# Fitting a minibinder to Immunity protein 50

The surface this binder covers on Immunity protein 50, from Gammaproteobacteria, combines nonpolar helix side chains, exposed loop backbone and strands bearing both polar and nonpolar groups.

Target sequence: MNWNDLDGSVLFNKVFSRPIKISEIDIFDIKIDREGSTVIISFDLIDEIPDQPPTKWMKGYNRCRCGINCGGVSQMKIEGVSPSMPAKININKHGSHVEVSISGDAINMYLQCFHVQMMGPSVYISN

Starting binder, 74 residues: NPPARYIQVIDLDLDDVDPNDEEMLRKLTVEALKLIIYNSERLRRIFVEGEKGYRVRIQAIVGDGKLRVIIDVS

The binder's first helix supplies most of the starting contacts, extending from target Val10 and Leu11 to target Asn69, Phe114 and Gln117. A binder loop lies beside target Pro54 and Thr55. All structures and outcomes here are model predictions, untested by experiment.

Each candidate makes substitutions in the template, the best design so far, and is compared with it. Residues belong to the binder unless marked as the target's.

## Candidate 1

Does the p.Asp15Asn, p.Asn39Phe variant bind more tightly than the template?

Result: No, it is predicted to bind far less tightly. In the template, Asn39 on the first helix hydrogen-bonds to target Asn69, while loop residue Asp15 only grazes the target. The variant cannot be placed reliably, so its contacts are unknown. A bulky ring unable to form that bond is one plausible cause.

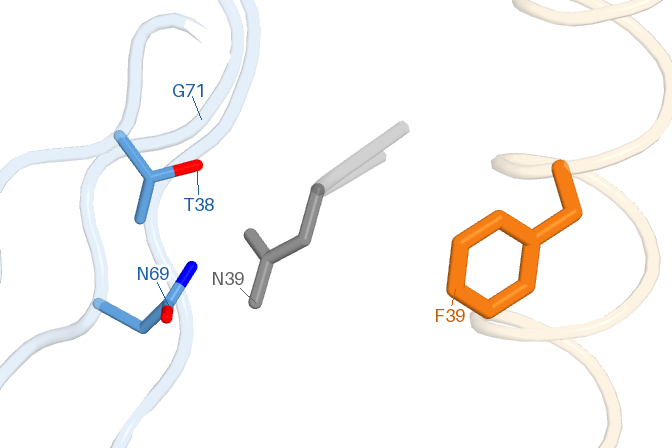
Close-up of p.Asn39Phe overlaid on the template's pose, with the old side chain gray, the new one orange, and target Thr38, Asn69 and Gly71 blue. These views use one predicted model apiece and draw its polar contacts as dashes; the text counts only contacts that most of the models share.

## Candidate 2

What's the verdict on p.Tyr38Gln with p.Asn39His?

Result: Unfavourable, with much weaker predicted binding. The template's Tyr38 rests against target Phe114 and His115. Removing that ring while enlarging its neighbour may spoil the fit at this end of the helix, but the model finds no dependable arrangement to inspect.

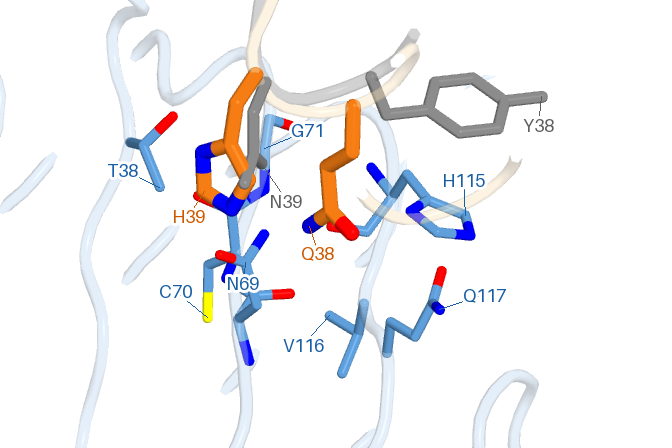
Substitutions p.Tyr38Gln and p.Asn39His, overlaid on the template's pose near target Asn69, His115 and Gln117.

## Candidate 3

Should p.Glu31Gln and p.Val48Ile go into the affinity-maturation round?

Result: Optional; predicted binding seems unaffected. Glu31, on the first helix, hydrogen-bonds to the backbone of target Gly8, Ser9 and Val10. Of these bonds, neutral glutamine keeps only the last, though Lys27 gains contact with target Val10 and may compensate. Position 48, on the second helix, has no persistent contact in either form.

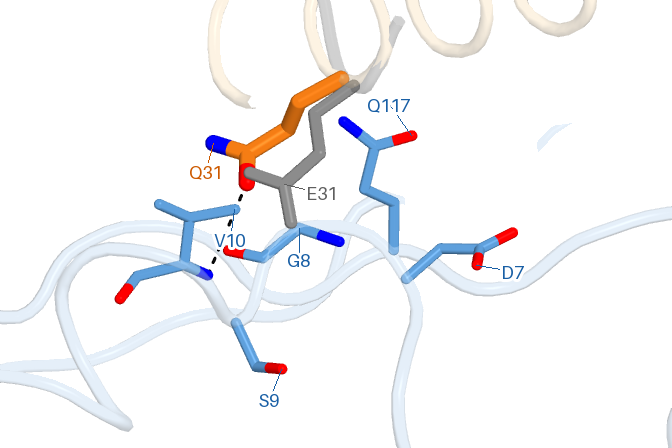
Substitution p.Glu31Gln beside target Gly8, Ser9, Val10 and Gln117.

## Candidate 4

Are p.Asn39Ser and p.Lys52Gly gain-of-affinity substitutions?

Result: No, modelled affinity is essentially unchanged. The small, polar Ser39 preserves the hydrogen bond to target Asn69, and its backbone adds one to target Thr38. Loop position 52 makes no lasting contact before or after.

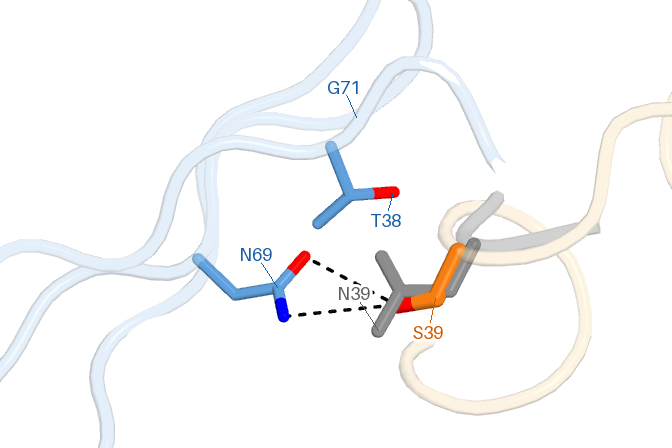
Substitution p.Asn39Ser with target Thr38, Asn69 and Gly71.

## Candidate 5

Does the p.Asp15Phe, p.Leu35Arg variant bind more tightly than the template?

Result: No, about as tightly in the model. Phe15 settles against target Leu11, Pro54 and Trp57, where aspartate makes little contact. On the first helix, Arg35 hydrogen-bonds to target Gln117 and the backbone of target Met118, but gives up leucine's packing against target Asn69. Glu31 also loses its backbone bond to target Gln117. Gains and losses may cancel.

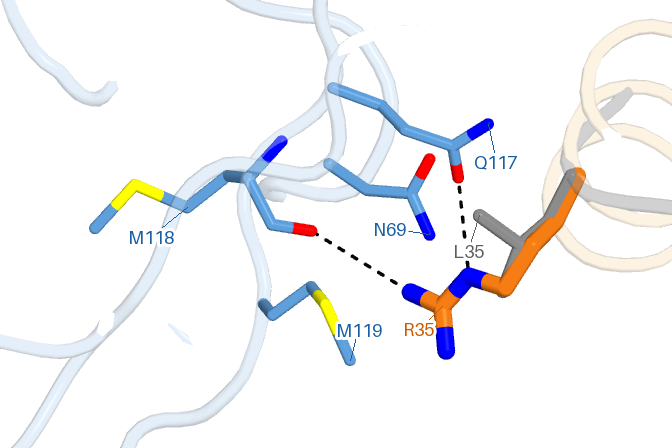
Substitution p.Leu35Arg among target Asn69, Gln117, Met118 and Met119.

## Candidate 6

What's the verdict on p.Asn39Ile with p.Glu41Tyr?

Result: Unfavourable, with far weaker computed binding. No trustworthy placement emerges. Isoleucine's side chain cannot replace the hydrogen bond from Asn39 to target Asn69, which suggests a cause. Glu41, on the second helix, only brushes target Glu35, but its replacement may contribute too.

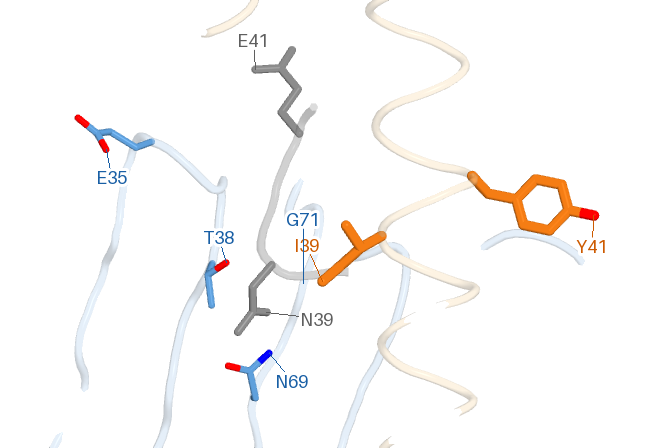
Substitutions p.Asn39Ile and p.Glu41Tyr, overlaid on the template's pose near target Glu35, Thr38 and Asn69.

## Candidate 7

Should p.Asp15Trp and p.Asn39Ser go into the affinity-maturation round?

Result: Yes; together they seem to boost predicted binding, and this becomes the template. Unlike aspartate, Trp15 covers a nonpolar patch formed by target Leu11, Val15, Pro54, Trp57 and Pro121. Nearby, Asp13 gains a salt bridge to target Lys56, while Ser39 again bonds to target Thr38 and Asn69. Since serine brings no evident gain in candidate 4, burying the ring is the likelier cause, though it is not tested alone.

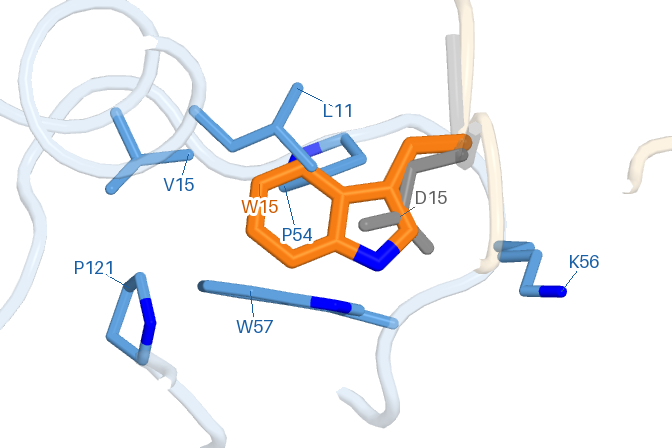
Substitution p.Asp15Trp with target Leu11, Val15, Pro54, Lys56, Trp57 and Pro121.

## Candidate 8

Are p.Trp15Phe and p.Lys27Leu gain-of-affinity substitutions?

Result: Yes, predicted affinity improves greatly, and both enter the template. Phe15 retains the patch contacts except target Pro54. The smaller ring may let the loop sit closer: Leu14 now touches target Trp57 and bonds to it through its own backbone, and Asp13 leans against target Lys56. On the first helix, Leu27 makes a nonpolar contact with target Val10, which lysine hardly reaches. Either substitution, or both, could drive the gain.

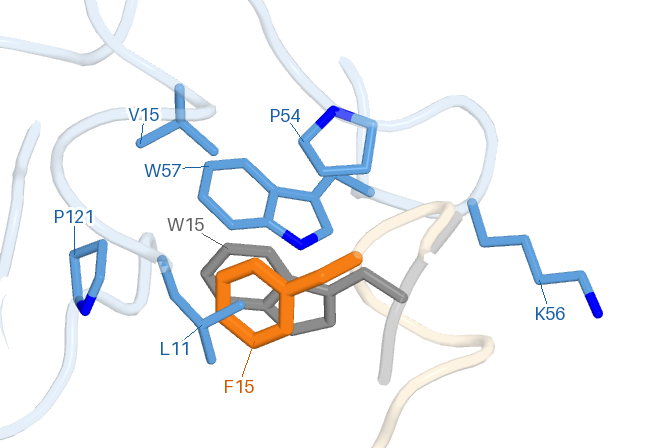
Substitution p.Trp15Phe with target Leu11, Val15, Trp57 and Pro121.

## Candidate 9

Does the p.Glu31His, p.Lys34Arg variant bind more tightly than the template?

Result: No, less tightly, the model predicts. His31 gains a hydrogen bond to target Gln117 but loses glutamate's bonds to the backbone of target Gly8, Ser9 and Val10. One helical turn along, Arg34 preserves lysine's salt bridge with target Asp7, so suspicion falls on position 31.

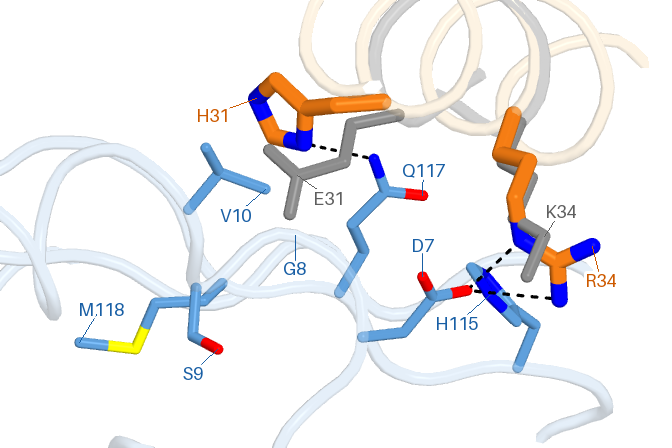
Substitutions p.Glu31His and p.Lys34Arg near target Asp7, Gly8, Ser9, Val10 and Gln117.

## Candidate 10

What's the verdict on p.Leu35Ser with p.Arg44Ser?

Result: Unfavourable, with much weaker binding expected. Ser35 still touches target Gln117, but loses the backbone bond to it and the packing against target Asn69. On the second helix, Ser44 lacks arginine's bond to the backbone of target Gly36, and Ser39 also lets go of target Thr38. Both replacements are probably too short.

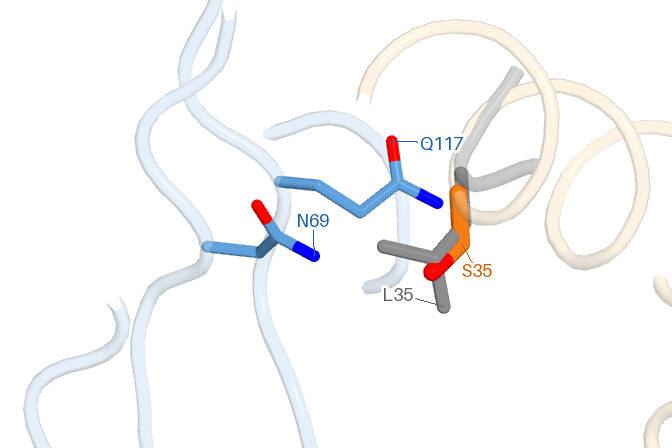
Substitution p.Leu35Ser beside target Asn69 and Gln117.

## Candidate 11

Should p.Phe15Gln and p.Leu35Gln go into the affinity-maturation round?

Result: No; they seem to undermine predicted binding severely. Gln15 touches target Pro54 and Trp57 but leaves target Leu11, Val15 and Pro121, and Leu14 loses its hold. Gln35 keeps only its packing against target Gln117. Polar amides appear to be poor substitutes for these nonpolar side chains, although their separate costs are unknown.

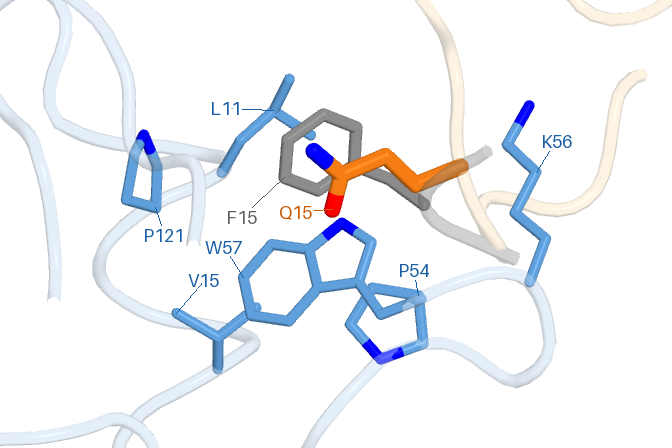
Substitution p.Phe15Gln with target Leu11, Val15, Pro54, Trp57 and Pro121.

## Candidate 12

Are p.Glu31Asn and p.Val48Tyr gain-of-affinity substitutions?

Result: No, they reduce computed affinity. Shorter and uncharged, Asn31 still bonds to the backbone of target Gly8, but not to target Ser9 or Val10. Val48 touches target Phe114 in this template, whereas the larger tyrosine finds no stable contact. Both losses may matter.

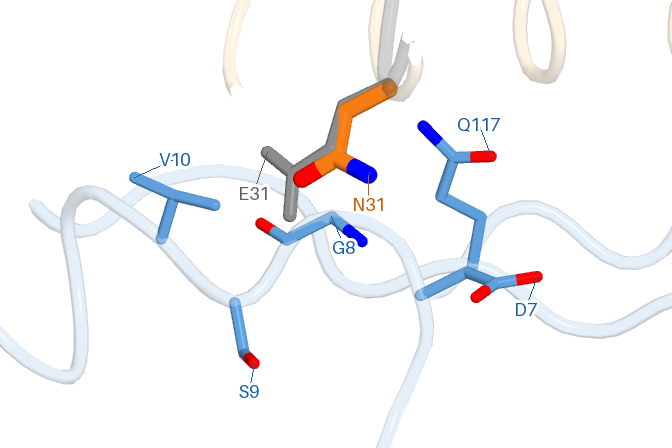
Substitution p.Glu31Asn beside target Gly8, Ser9 and Val10.

## Candidate 13

Does the p.Leu14Val, p.Asp16Asn variant bind more tightly than the template?

Result: No, it is predicted to bind about as tightly. Val14 loses leucine's packing and backbone bond with target Trp57. In the same loop, Asn16 keeps aspartate's hydrogen bonds to target Thr55 and adds a backbone bond to target Lys14, perhaps offsetting the loss.

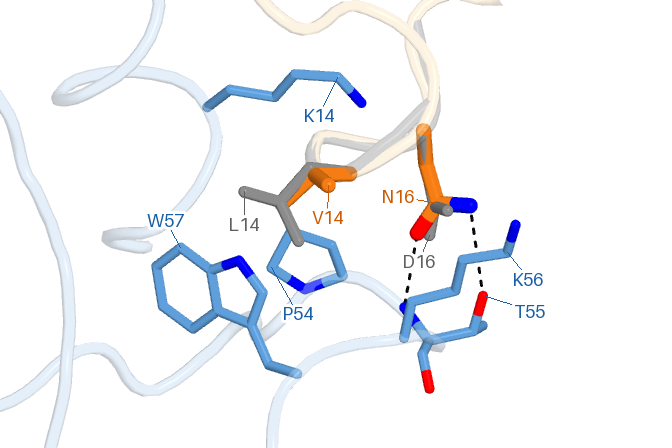
Substitutions p.Asp16Asn and p.Leu14Val near target Lys14, Pro54, Thr55 and Trp57.

## Candidate 14

What's the verdict on p.Glu31Asp with p.Leu35Val?

Result: Neutral. Modelled binding is about the same. Asp31 reproduces glutamate's bonds to target Gly8, Ser9 and Val10, and Val35 still lies against target Asn69 and Gln117. Preserving each side chain's chemistry seems sufficient here, even though position 35 loses its backbone bond and Met24 leaves target Val10.

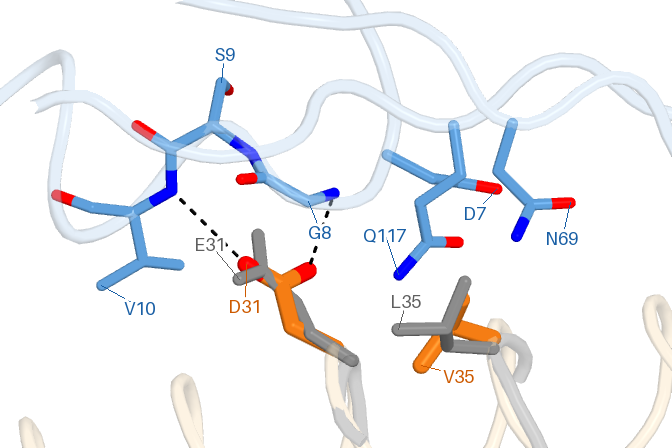
Substitutions p.Glu31Asp and p.Leu35Val with target Gly8, Ser9, Val10, Asn69 and Gln117.

## Candidate 15

Should p.Asp16Val and p.Glu31Asn go into the affinity-maturation round?

Result: No; they are predicted to undermine binding sharply. Val16 touches target Lys14 and Pro54 but forfeits aspartate's hydrogen bonds to target Thr55, and the salt bridge from Asp13 to target Lys56 disappears. Asn31 makes none of glutamate's bonds to the target backbone. Loosening the loop and helix together may explain the large drop.

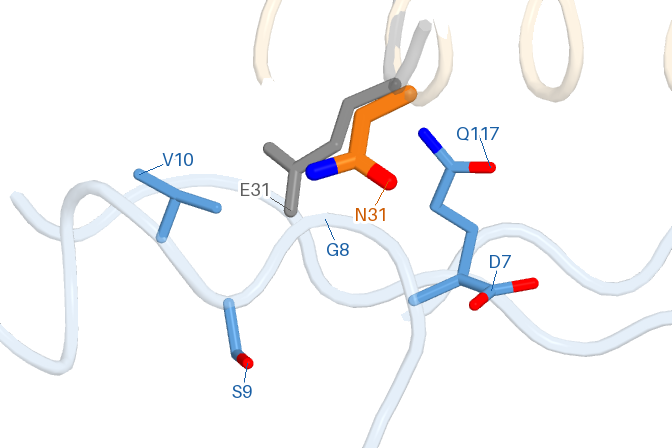
Substitution p.Glu31Asn near target Gly8, Ser9, Val10 and Gln117.

## Candidate 16

Are p.Glu31Asp and p.Glu41Tyr gain-of-affinity substitutions?

Result: No, predicted affinity falls steeply. Asp31 misses the bond to target Ser9, while position 41 skims target Glu35 and Gly36 as before. Farther away, Leu14 releases target Trp57 and Asp13 no longer lies against target Lys56. With aspartate tolerated in candidate 14, the contacts do not readily explain so large a loss.

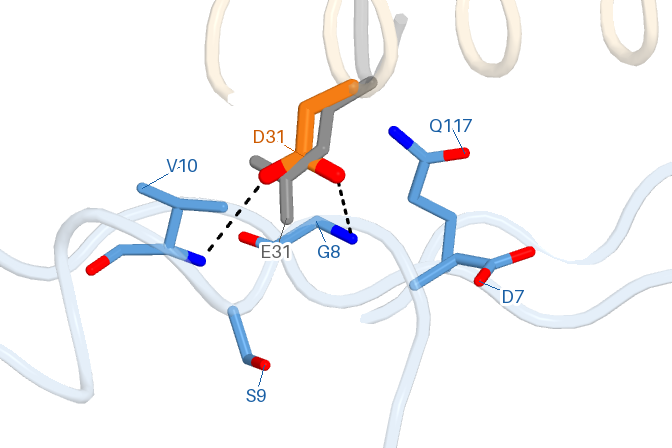
Substitution p.Glu31Asp beside target Gly8, Ser9 and Val10.

## Candidate 17

Does the p.Phe15Gly, p.Glu49Asp variant bind more tightly than the template?

Result: No, far less tightly in the model. Glycine has no side chain to cover target Leu11, Val15, Trp57 and Pro121, and Leu14 loses its contacts too. Position 49, on the second helix, has no regular partner on the target in either form, so the missing ring is the probable cause.

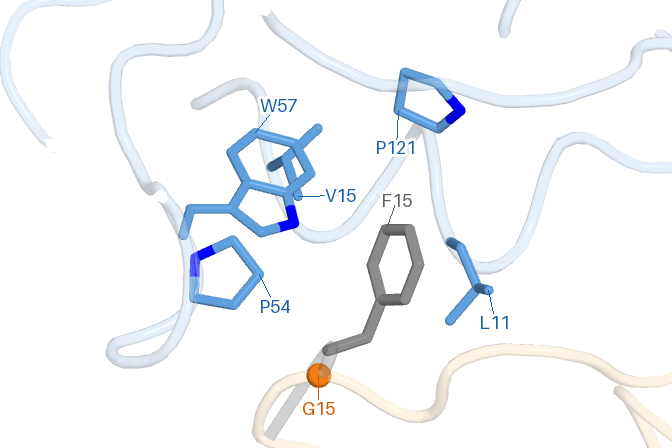
Substitution p.Phe15Gly with target Leu11, Val15, Pro54, Trp57 and Pro121.

## Candidate 18

What's the verdict on p.Glu31Asp with p.Leu35Arg?

Result: Unfavourable, with much weaker predicted binding. Arg35 trades contact with target Asn69 for target Met119, Asp31 lacks the bond to target Ser9, and Met24 leaves target Val10. Candidate 14 differs only in having valine at 35, so alongside Asp31, a long, charged side chain appears to suit this site far less than a compact, nonpolar one.

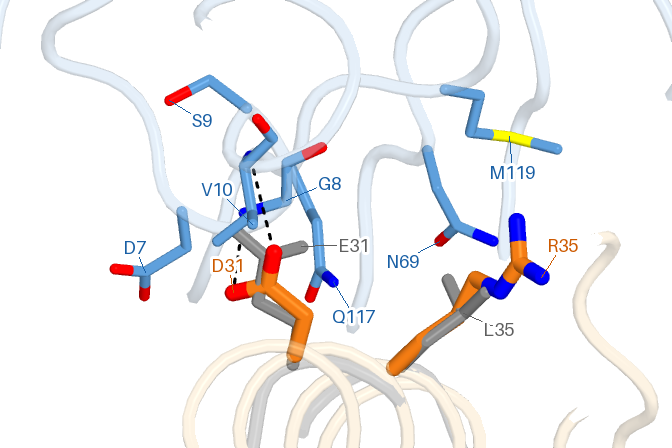
Substitutions p.Glu31Asp and p.Leu35Arg near target Ser9, Val10, Asn69, Gln117 and Met119.

## Candidate 19

Should p.Phe15Leu and p.Ser39Asn go into the affinity-maturation round?

Result: No; they seem to weaken modelled binding. Leu15 reaches only target Leu11, and Leu14 loses its backbone bond to target Trp57. Asn39 keeps the bond to target Asn69 but not the one to target Thr38. Nonpolar character alone may be insufficient at 15 without the breadth of a ring.

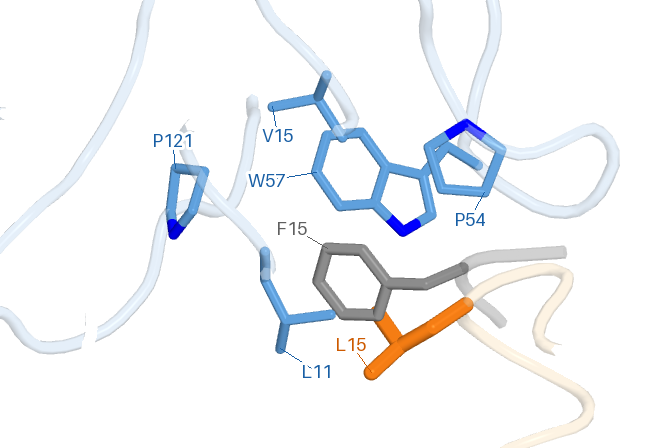
Substitution p.Phe15Leu with target Leu11, Val15, Trp57 and Pro121.

## What the target wants

The best design is candidate 8, which carries p.Asp15Phe, p.Lys27Leu and p.Asn39Ser relative to the start. It is predicted to bind far better, with a confidently modelled interface.

Final sequence: NPPARYIQVIDLDLFDVDPNDEEMLRLLTVEALKLIIYSSERLRRIFVEGEKGYRVRIQAIVGDGKLRVIIDVS

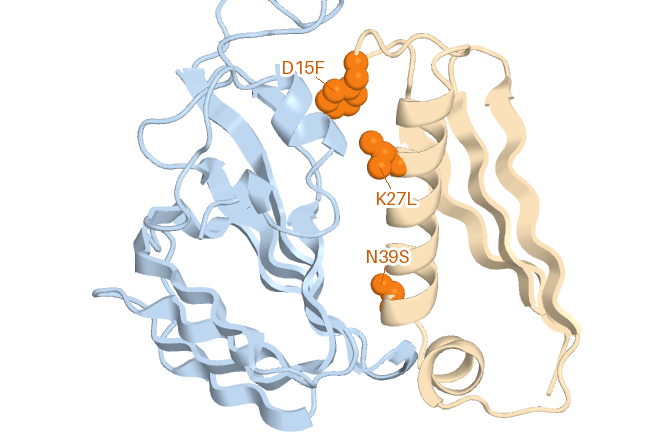
The whole final complex, with the target pale blue, the binder pale orange and the side chains that differ from the start as orange spheres.

In the binder's loop, the predictions favour an aromatic ring at 15, covering target Leu11, Val15, Trp57 and Pro121. Beside it, they favour aspartate or asparagine at 16 to bond with target Thr55.

Along the first helix, they favour glutamate at 31 against the backbone of target Gly8 to Val10, with glutamine or aspartate tolerated in some combinations. Position 35 suits leucine or valine against target Asn69 and Gln117, and position 39 suits a small hydrogen-bonding residue, serine or asparagine, facing target Asn69. Leu27 and Tyr38 are worth retaining, although neither is tested alone.

Because the substitutions come in pairs, what to avoid is largely inferred. The predictions disfavour removing the ring at 15, placing valine at 16, using histidine or asparagine at 31, making 35 polar or charged, and putting a bulky side chain at 39 or tyrosine at 41.